# Side-chain substitutions in a minibinder against a DUF5069 protein

This site on the DUF5069 domain-containing protein from Nitrospirota posed a mixed chemical problem. On one side, a helix presented small alanines beside a tyrosine and a lysine, placing nonpolar surface next to a positive charge. On the other, loops offered exposed backbone groups among proline, tyrosine and isoleucine side chains. A 63-residue minibinder had to accommodate both.

Target sequence: MSLNIPGSTGGQMKGDTLDTTMGRIQRPRPNDLTKEYPRSSRELLGGYVHLARMIDKARAREAGVNGPYIYPCPLDKTLLSFLEVSEQDFAYAAKSRTDALILEWLAIHARPRSKKQIEIWNKQMLERGPEDEAQGAYFKKTRDAIDPSRADIVTWIDLLDLEEGRPVPRRDAAPTG

Starting binder sequence: PDLSKMNADQLFDWFMEQYAELKKLGPRAFEEKSKPYKALYAKYSYLLTPKDAEAVKFGLVKS

Structure prediction before any mutation:
């Protein structure tokens, strides 16, 4: 068990855990999104894409440190609709819960989904791209301003990773300059 | 440029050009430099189609 703490040095602990007699629930520390990025939408949590990112933004909004990041965004709304939970209830749950406790909360309050249903939804989410001319114009301008050699990037989630400096694997299209 | 004299397509294109540079910025600089464009959006977005206004709105925040 890797929980051996050498604890002889005055009780300094690494990590986000708070242990109080009044509150047995460990409270997460929100990422300060005025200074750092939320987790990638590609990161899996509880089998869902985007959930980790949505948690980071909801926590930050509730703590007043969301900066330019909005909750809910359109991708958040898509996940909330799939879970069948309101944006308000999710933010309240995320405010005071670790990721693991949020997954327990979802097991109780979200629409039950099989592993296969979640995998299908994940694929749909990962493949979402611009759906009209206005979205397409916005998408193309943003992508090309950051890296004009990445015309192979065509989905919202990959664009977010590009914007935030995460590597985006190339698709099979040749770069154009 | 005088935004009040633009048609819907001109205004949309103008906003798209401004956002390309904003999206490169980290969160702190984005928040600071997007403020004038949020004010212009509030003032002139009625000239845009609903779909164009939505796209412009999301150019002013991060998702």
């Amino acid at each position: 068990m890797s929980l051996n703490i050498p604890g002889s040095t005055g009780g300094q602990m690494k990590g986000d855990t708070l242990d109080t007699t009044m509150g047995r629930i460990q409270r997460p520390r929100p990422n300060d999104l005025t200074k750092e990025y939320p987790r990638s939408s590609r990161e899996l949590l509880g089998g869902y894409v985007h959930l980790a990112r949505m948690i980071d933004k909801a926590r930050a909004r509730e703590a007043g440190v969301n900066g330019p990041y909005i909750y809910p965004c359109p991708l958040d709304k898509t996940l909330l609709s799939f879970l069948e939970v309101s944006e308000q209830d999710f933010a309240y749950a995320a405010k005071s819960r670790t990721d693991a406790l949020i997954l327990e909360w979802l097991a109780i309050h979200a629409r039950p989904r099989s592993k296969k249903q979640i995998e299908i939804w994940n694929k749909q989410m990962l493949e979402r791209g611009p759906e009209d001319e206005a979205q397409g114009a916005y998408f193309k301008k943003t992508r090309d301003a950051i890296d004009p050699s990445r015309a192979d990037i065509v989905t919202w989630i990959d664009l977010l990773d590009l914007e935030e400096g995460r590597p985006v694997p190339r698709r099979d299209a040749a770069p154009t300059g | 440029p005088d935004l009040s004299k633009m048609n819907a397509d001109q205004l949309f294109d103008w906003f798209m050009e401004q956002y390309a540079e904003l999206k490169k910025l980290g969160p702190r600089a984005f928040e600071e430099k997007s403020k004038p464009y949020k004010a212009l959006y509030a003032k002139y977005s009625y000239l845009l189609t609903p779909k164009d206004a939505e796209a412009v709105k999301f150019g002013l925040v991060k998702s």

All structures and effects on binding described here were computed, and none was measured.

In the starting model, binder helix 1 lay along the target helix from A134 to I146. Helix 2 met the target loops around T34 and P68, helix 3 reached target D132, A134, I70 and P74, and the binder's C-terminal tail ran beside target P68 to I70. Each step made a single substitution in the current lead, meaning the best design up to that point, which at the outset was the starting sequence.

## Step 1: R28Y

R28Y appeared to have no effect on predicted binding. This helix 2 residue hydrogen-bonded to target T34 from backbone to backbone, and tyrosine did the same, which probably explains the tolerance. A hydrogen bond from the backbone of binder S63 to target R53 disappeared at no evident cost. The starting design remained the current lead.

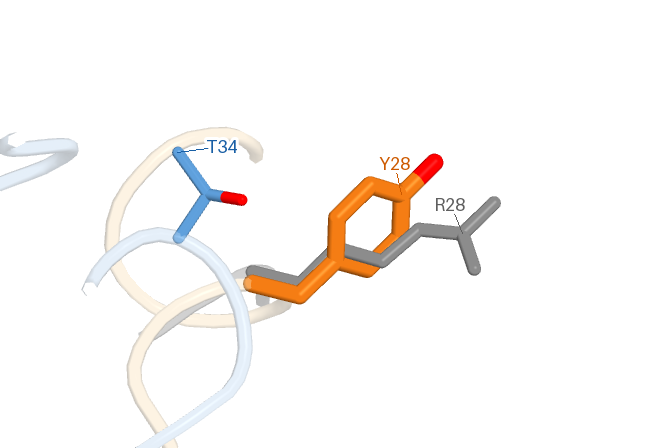
R28Y beside target T34, with the old side chain in gray, the new one in orange and the target in blue. These views use one predicted model apiece and draw its polar contacts as dashes; the text counts only contacts that most of the models share.

## Step 2: K51Q

For the K51Q variant, the predicted affinity held steady. The helix 3 lysine had rested against target D132, and glutamine kept that contact while adding a hydrogen bond to the same residue. The positive charge therefore seemed dispensable, but the substitution offered no advantage and was not kept.

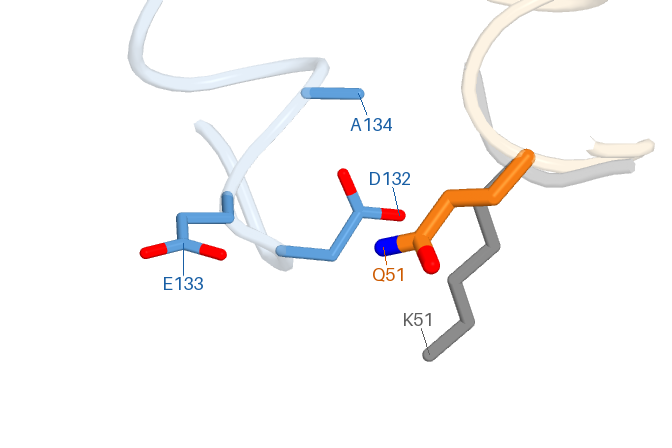
K51Q with target D132, E133 and A134.

## Step 3: S63D

Binding after S63D was tentatively predicted to be reduced. The terminal serine touched target C73 and hydrogen-bonded through its backbone to target R53 and K57. Aspartate preserved all of this and also reached target L160. Bringing a carboxylate against a leucine may have been unfavorable, although no lost contact accounted for the decline. Serine stayed.

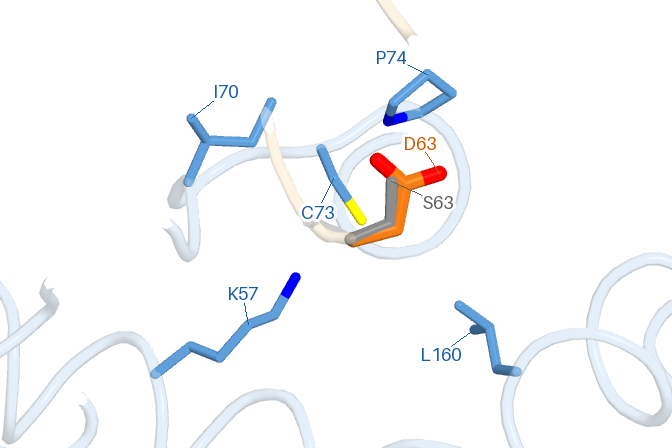
S63D among target K57, I70, C73, P74 and L160.

## Step 4: E31F

Relative to the current lead, E31F seemed to disfavor complex formation in the model. The helix 2 glutamate lay against target G67, and the ring covered both G67 and P68. Elsewhere, binder K24 lost its hydrogen bond to the backbone of target A145. The added nonpolar contact apparently did not make up for what was given away, and E31F was dropped.

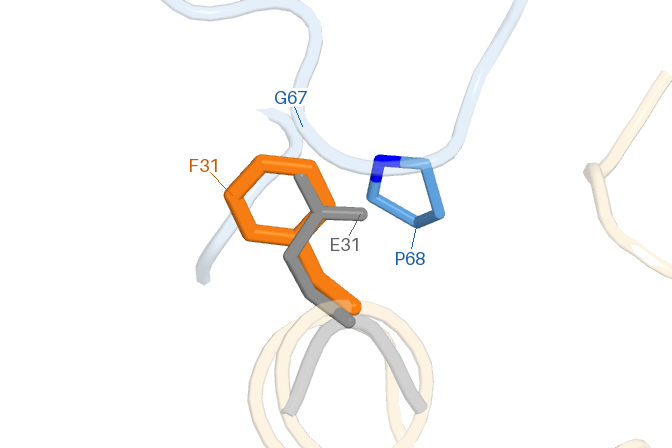
E31F next to target G67 and P68.

## Step 5: S63Q

S63Q appeared to impair predicted binding and was set aside. Glutamine still touched target C73 and kept the backbone hydrogen bond to target R53, but the bond to target K57 was gone. With both a charged and a neutral replacement faring worse, the simplest inference was that the end of the tail suited a small residue.

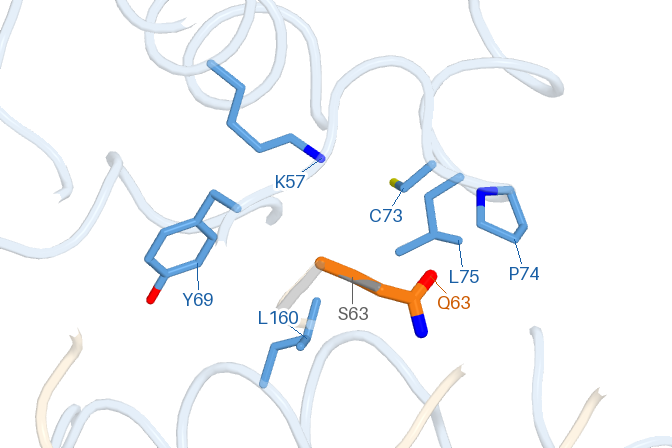
S63Q with target K57, Y69, C73, P74, L75 and L160.

## Step 6: K51S

For the K51S variant, the computed affinity declined, so lysine was retained. Serine hydrogen-bonded to target D132, as glutamine had, but lacked the packing that both longer side chains provided. This suggested that reach mattered more here than the hydrogen bond. Binder S63 also lost its bond to target R53, though that loss had been harmless with R28Y.

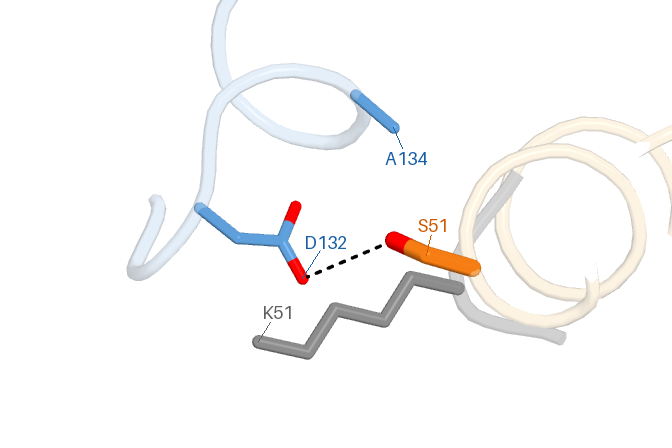
K51S near target D132 and A134.

## Step 7: A20D

Predicted binding after A20D was sharply reduced, and the variant was discarded. The helix 1 alanine had only grazed target K141 and A145. With aspartate, the binder could not be placed reliably, leaving no new contacts to interpret. Possibly the gap between the helices was too tight to keep a carboxylate solvated, even with a lysine nearby.

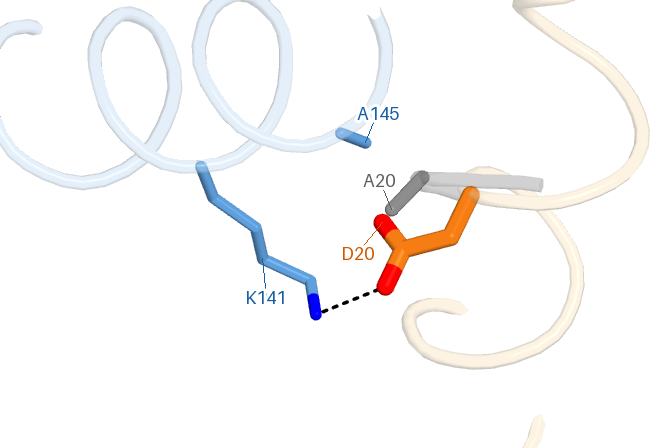
A20D with target K141 and A145.

## Step 8: V61K

Compared with the current lead, V61K was predicted to disfavor complex formation strongly. Valine in the tail made a hydrophobic contact with target I70. Lysine still reached I70, and binder S63 gained a contact with target L160, so the contacts alone did not explain the drop. A flexible, charged side chain was probably a poor partner for isoleucine, and valine stayed.

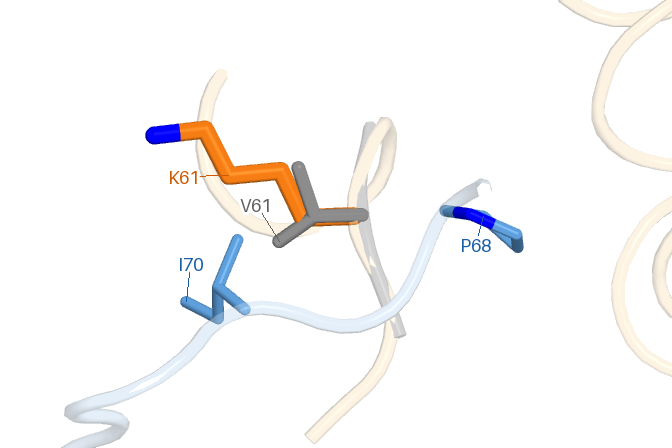
V61K beside target P68 and I70.

## Step 9: K23Q

K23Q appeared to weaken binding in the model and was not adopted. The helix 1 lysine lay across target Y138 and T142 and hydrogen-bonded to the tyrosine. Glutamine kept that bond and the T142 contact but no longer nestled against Y138, while binder K24 lost its bond to the backbone of target A145. Lysine's longer aliphatic stem may have been what suited the ring.

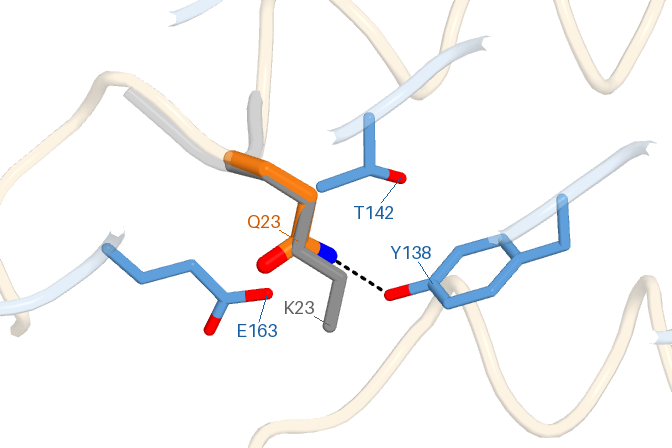
K23Q with target Y138, T142 and E163.

## Step 10: F30V

For the F30V variant, the predicted affinity fell. Both side chains touched target P68 from helix 2, but the contacts of helix 1 shifted. Among other changes, binder F12 left target A134 and A137 for K141, and binder E17 lost its salt bridge to that lysine. The phenylalanine, which was retained, may have helped set the angle at which the binder sat.

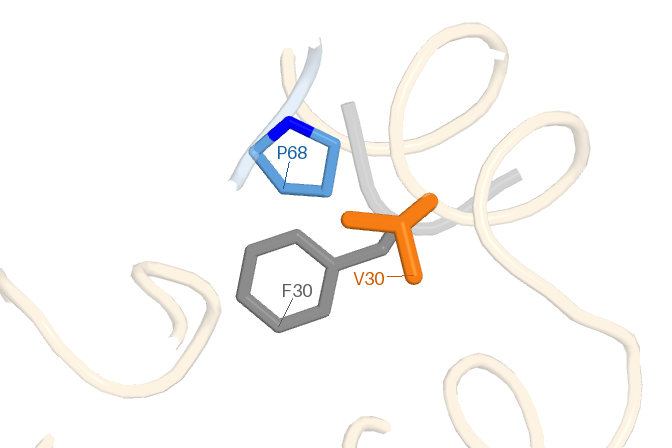
F30V against target P68.

## Step 11: E31N

Binding after E31N was tentatively computed to be weaker, and the current lead stood. Asparagine touched target P68 as well as G67, and binder P27 gained contacts with target K35 and E36. However, binder K23 and S63 lost their respective hydrogen bonds to target Y138 and R53, and binder F12 left target A134. As with E31F, extra local contact came with losses elsewhere.

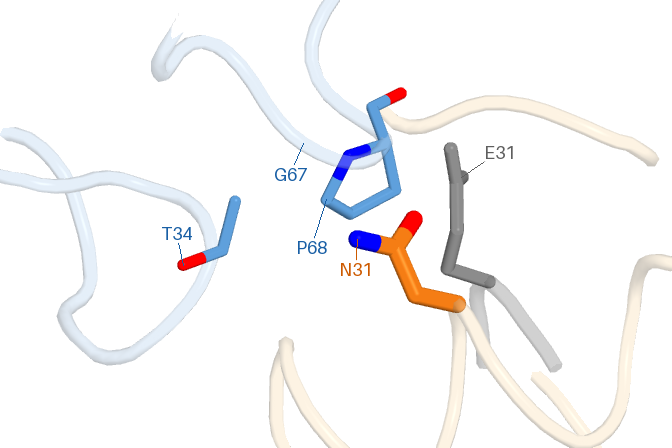
E31N with target T34, G67 and P68.

## Step 12: E17Q

Relative to the current lead, E17Q seemed to leave predicted complex formation unaffected. The helix 1 glutamate had formed a salt bridge with target K141, whereas glutamine made no persistent contact with the target. Ion pairs near solvent often contribute little, because water competes for both charges, and that may have applied here. E17Q was not carried forward.

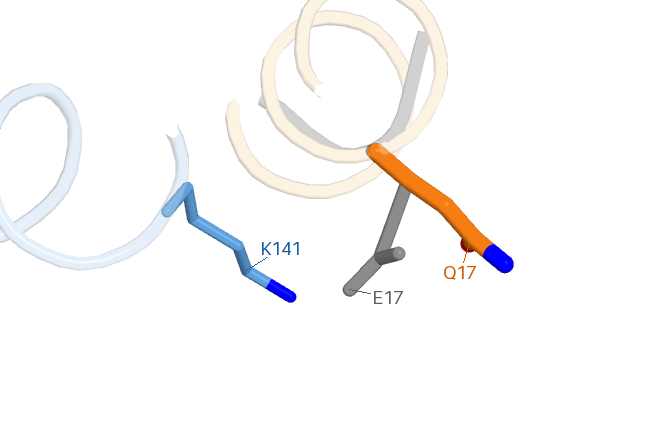
E17Q beside target K141.

## Step 13: K62W

K62W appeared to impair modelled binding severely and was rejected. Tryptophan kept the tail's backbone hydrogen bonds with target P68 and I70 and its packing against P68 and Y69, even adding a hydrogen bond to target E164. Yet binder K23 traded its packing against target Y138 and T142 for a salt bridge with E163, and binder P27 lost target T34. The bulky indole probably fitted at the expense of neighboring contacts.

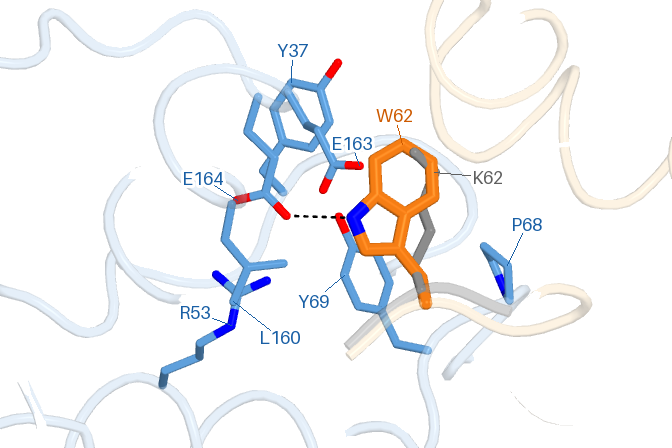
K62W among target Y37, R53, P68, Y69, L160, E163 and E164.

## Step 14: F30Y

For the F30Y variant, the expected affinity declined. Tyrosine maintained the contact with target P68, but binder K23 no longer lay against target Y138, and the salt bridge from binder E17 to target K141 broke. Both a smaller and a more polar residue had now disturbed helix 1, suggesting a close fit around phenylalanine, which again stayed.

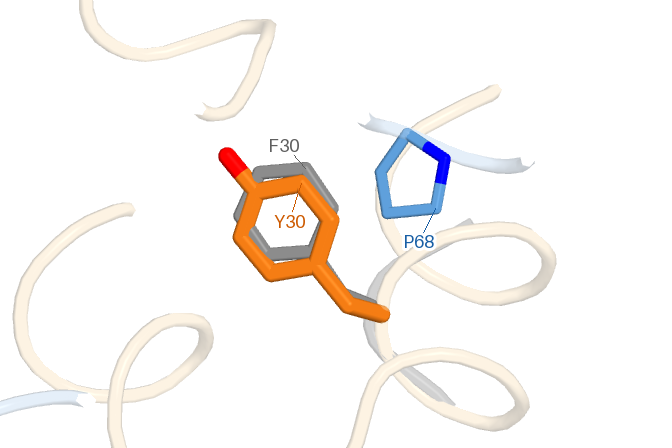
F30Y next to target P68.

## Step 15: D52L

Computed binding after D52L was greatly reduced, and the substitution was dropped. The helix 3 aspartate had only brushed target A134, yet the leucine variant gave no dependable binding arrangement. The contacts did not explain this. Aspartate might have supported the binder's own structure or kept this edge suitably polar.

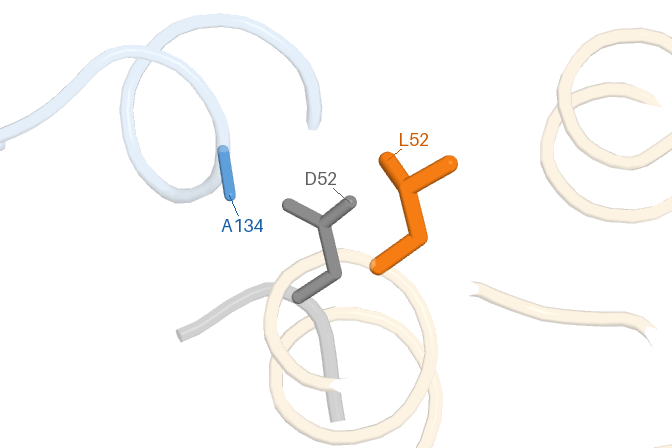
D52L near target A134.

## Step 16: M16L

Relative to the current lead, M16L seemed to favor complex formation strongly in the prediction. Methionine in helix 1 had contacted target Y138 and K141. Leucine kept both and added target A137, while binder A20 settled against K141. Its branched, less flexible side chain probably fitted the surface formed by the alanine methyl, tyrosine ring and lysine stem more snugly. The M16L variant became the current lead.

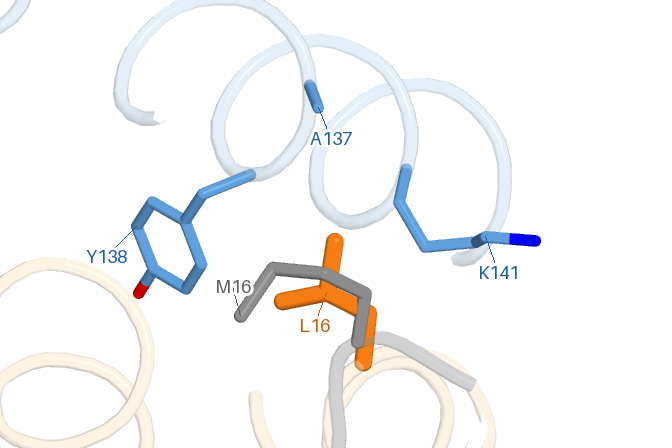
M16L with target A137, Y138 and K141.

## Step 17: K24H

K24H appeared to make no difference to predicted binding. In the M16L background, this helix 1 lysine rested against target I146, and histidine did likewise, while binder P27 picked up target L33. Either side chain seemed able to supply this modest contact, and the current lead kept its lysine.

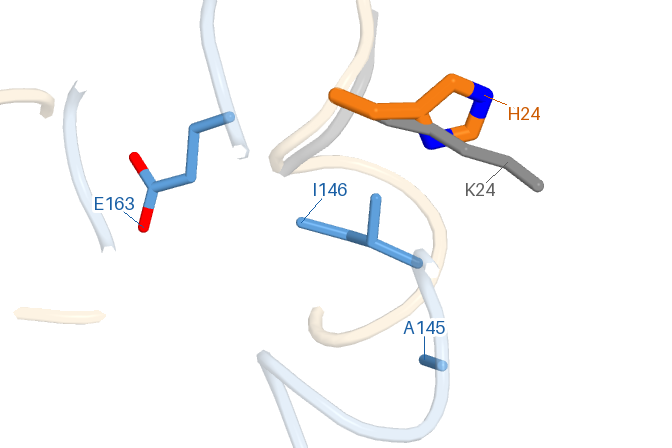
K24H with target A145, I146 and E163.

## Step 18: Y19I

For the Y19I variant, the predicted affinity improved. Binder Y19 had touched target Y138 in the starting design but had no lasting target contact once L16 was present. Isoleucine restored that contact, and binder F58 also reached Y138. Binder D13 formed a salt bridge with target K141 and binder E17 leaned against it, while binder K24 left target I146. The compact aliphatic residue may have let nonpolar side chains close around the target tyrosine. M16L+Y19I became the current lead.

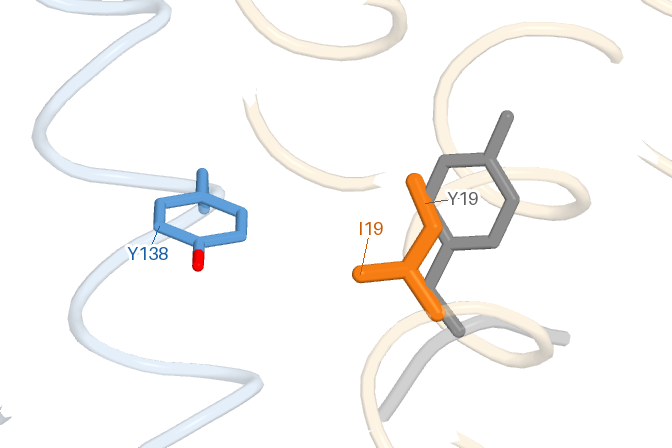
Y19I beside target Y138.

## Step 19: E31D

Binding after E31D was predicted to be much weaker, and the variant was not kept. Glutamate lay against target G67 and P68 in the current lead, but with aspartate no trustworthy complex emerged. Since the charge was unchanged, the cause may have been aspartate's shorter reach or its lower helix propensity.

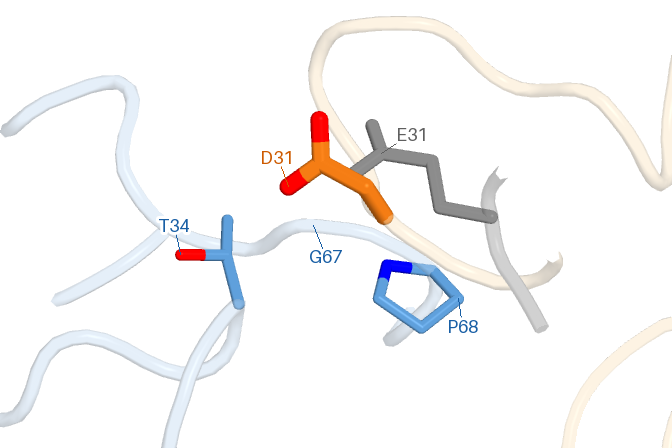
E31D laid onto the earlier design's pose, with target T34, G67 and P68.

## The final design: M16L+Y19I

The best design of the series was M16L+Y19I, which ranked far above the start in predicted binding and had a confidently modelled interface.

Final binder sequence: PDLSKMNADQLFDWFLEQIAELKKLGPRAFEEKSKPYKALYAKYSYLLTPKDAEAVKFGLVKS

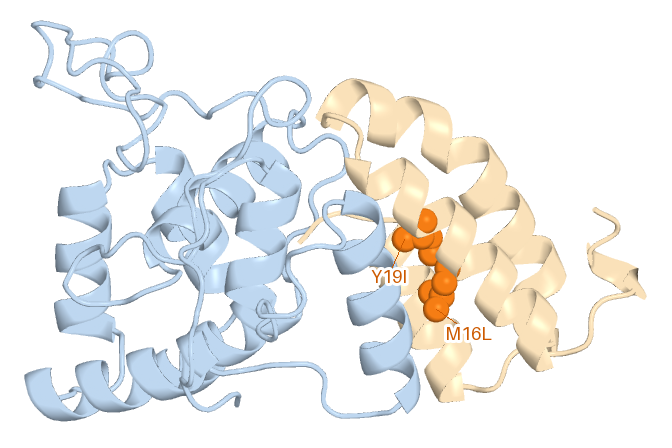
The whole final complex, with the target in pale blue, the binder in pale orange and the side chains changed by M16L+Y19I as orange spheres.

The predictions favored compact, branched hydrophobic residues facing the target helix around A137, Y138 and K141. Leucine at binder position 16 gave the largest gain, and isoleucine at 19 added to it, though it was tried only alongside that leucine. Nearby, the binder fared better with alanine than aspartate at 20, and with lysine than glutamine at 23. Binder F12, P27, A55 and F58 also lined the interface but were never varied.

Against the target loop from G67 to I70, the models preferred phenylalanine at binder position 30, glutamate at 31 and nonpolar valine at 61. They also favored slender lysine over tryptophan at 62, where the backbones paired, and a small serine at 63. Binder positions 17, 24 and 28 each tolerated the one replacement tried, and 51 accepted a side chain long enough to lie against target D132.

The largest predicted penalties, and thus the changes to avoid in the binder, were adding charge at 20 or 61, placing a bulky ring at 62, shortening the glutamate at 31 to aspartate, and replacing D52 with leucine. Overall, the predictions favored side chains that filled the space available without disturbing their neighbors, and an extra hydrogen bond or salt bridge was no guarantee of a gain.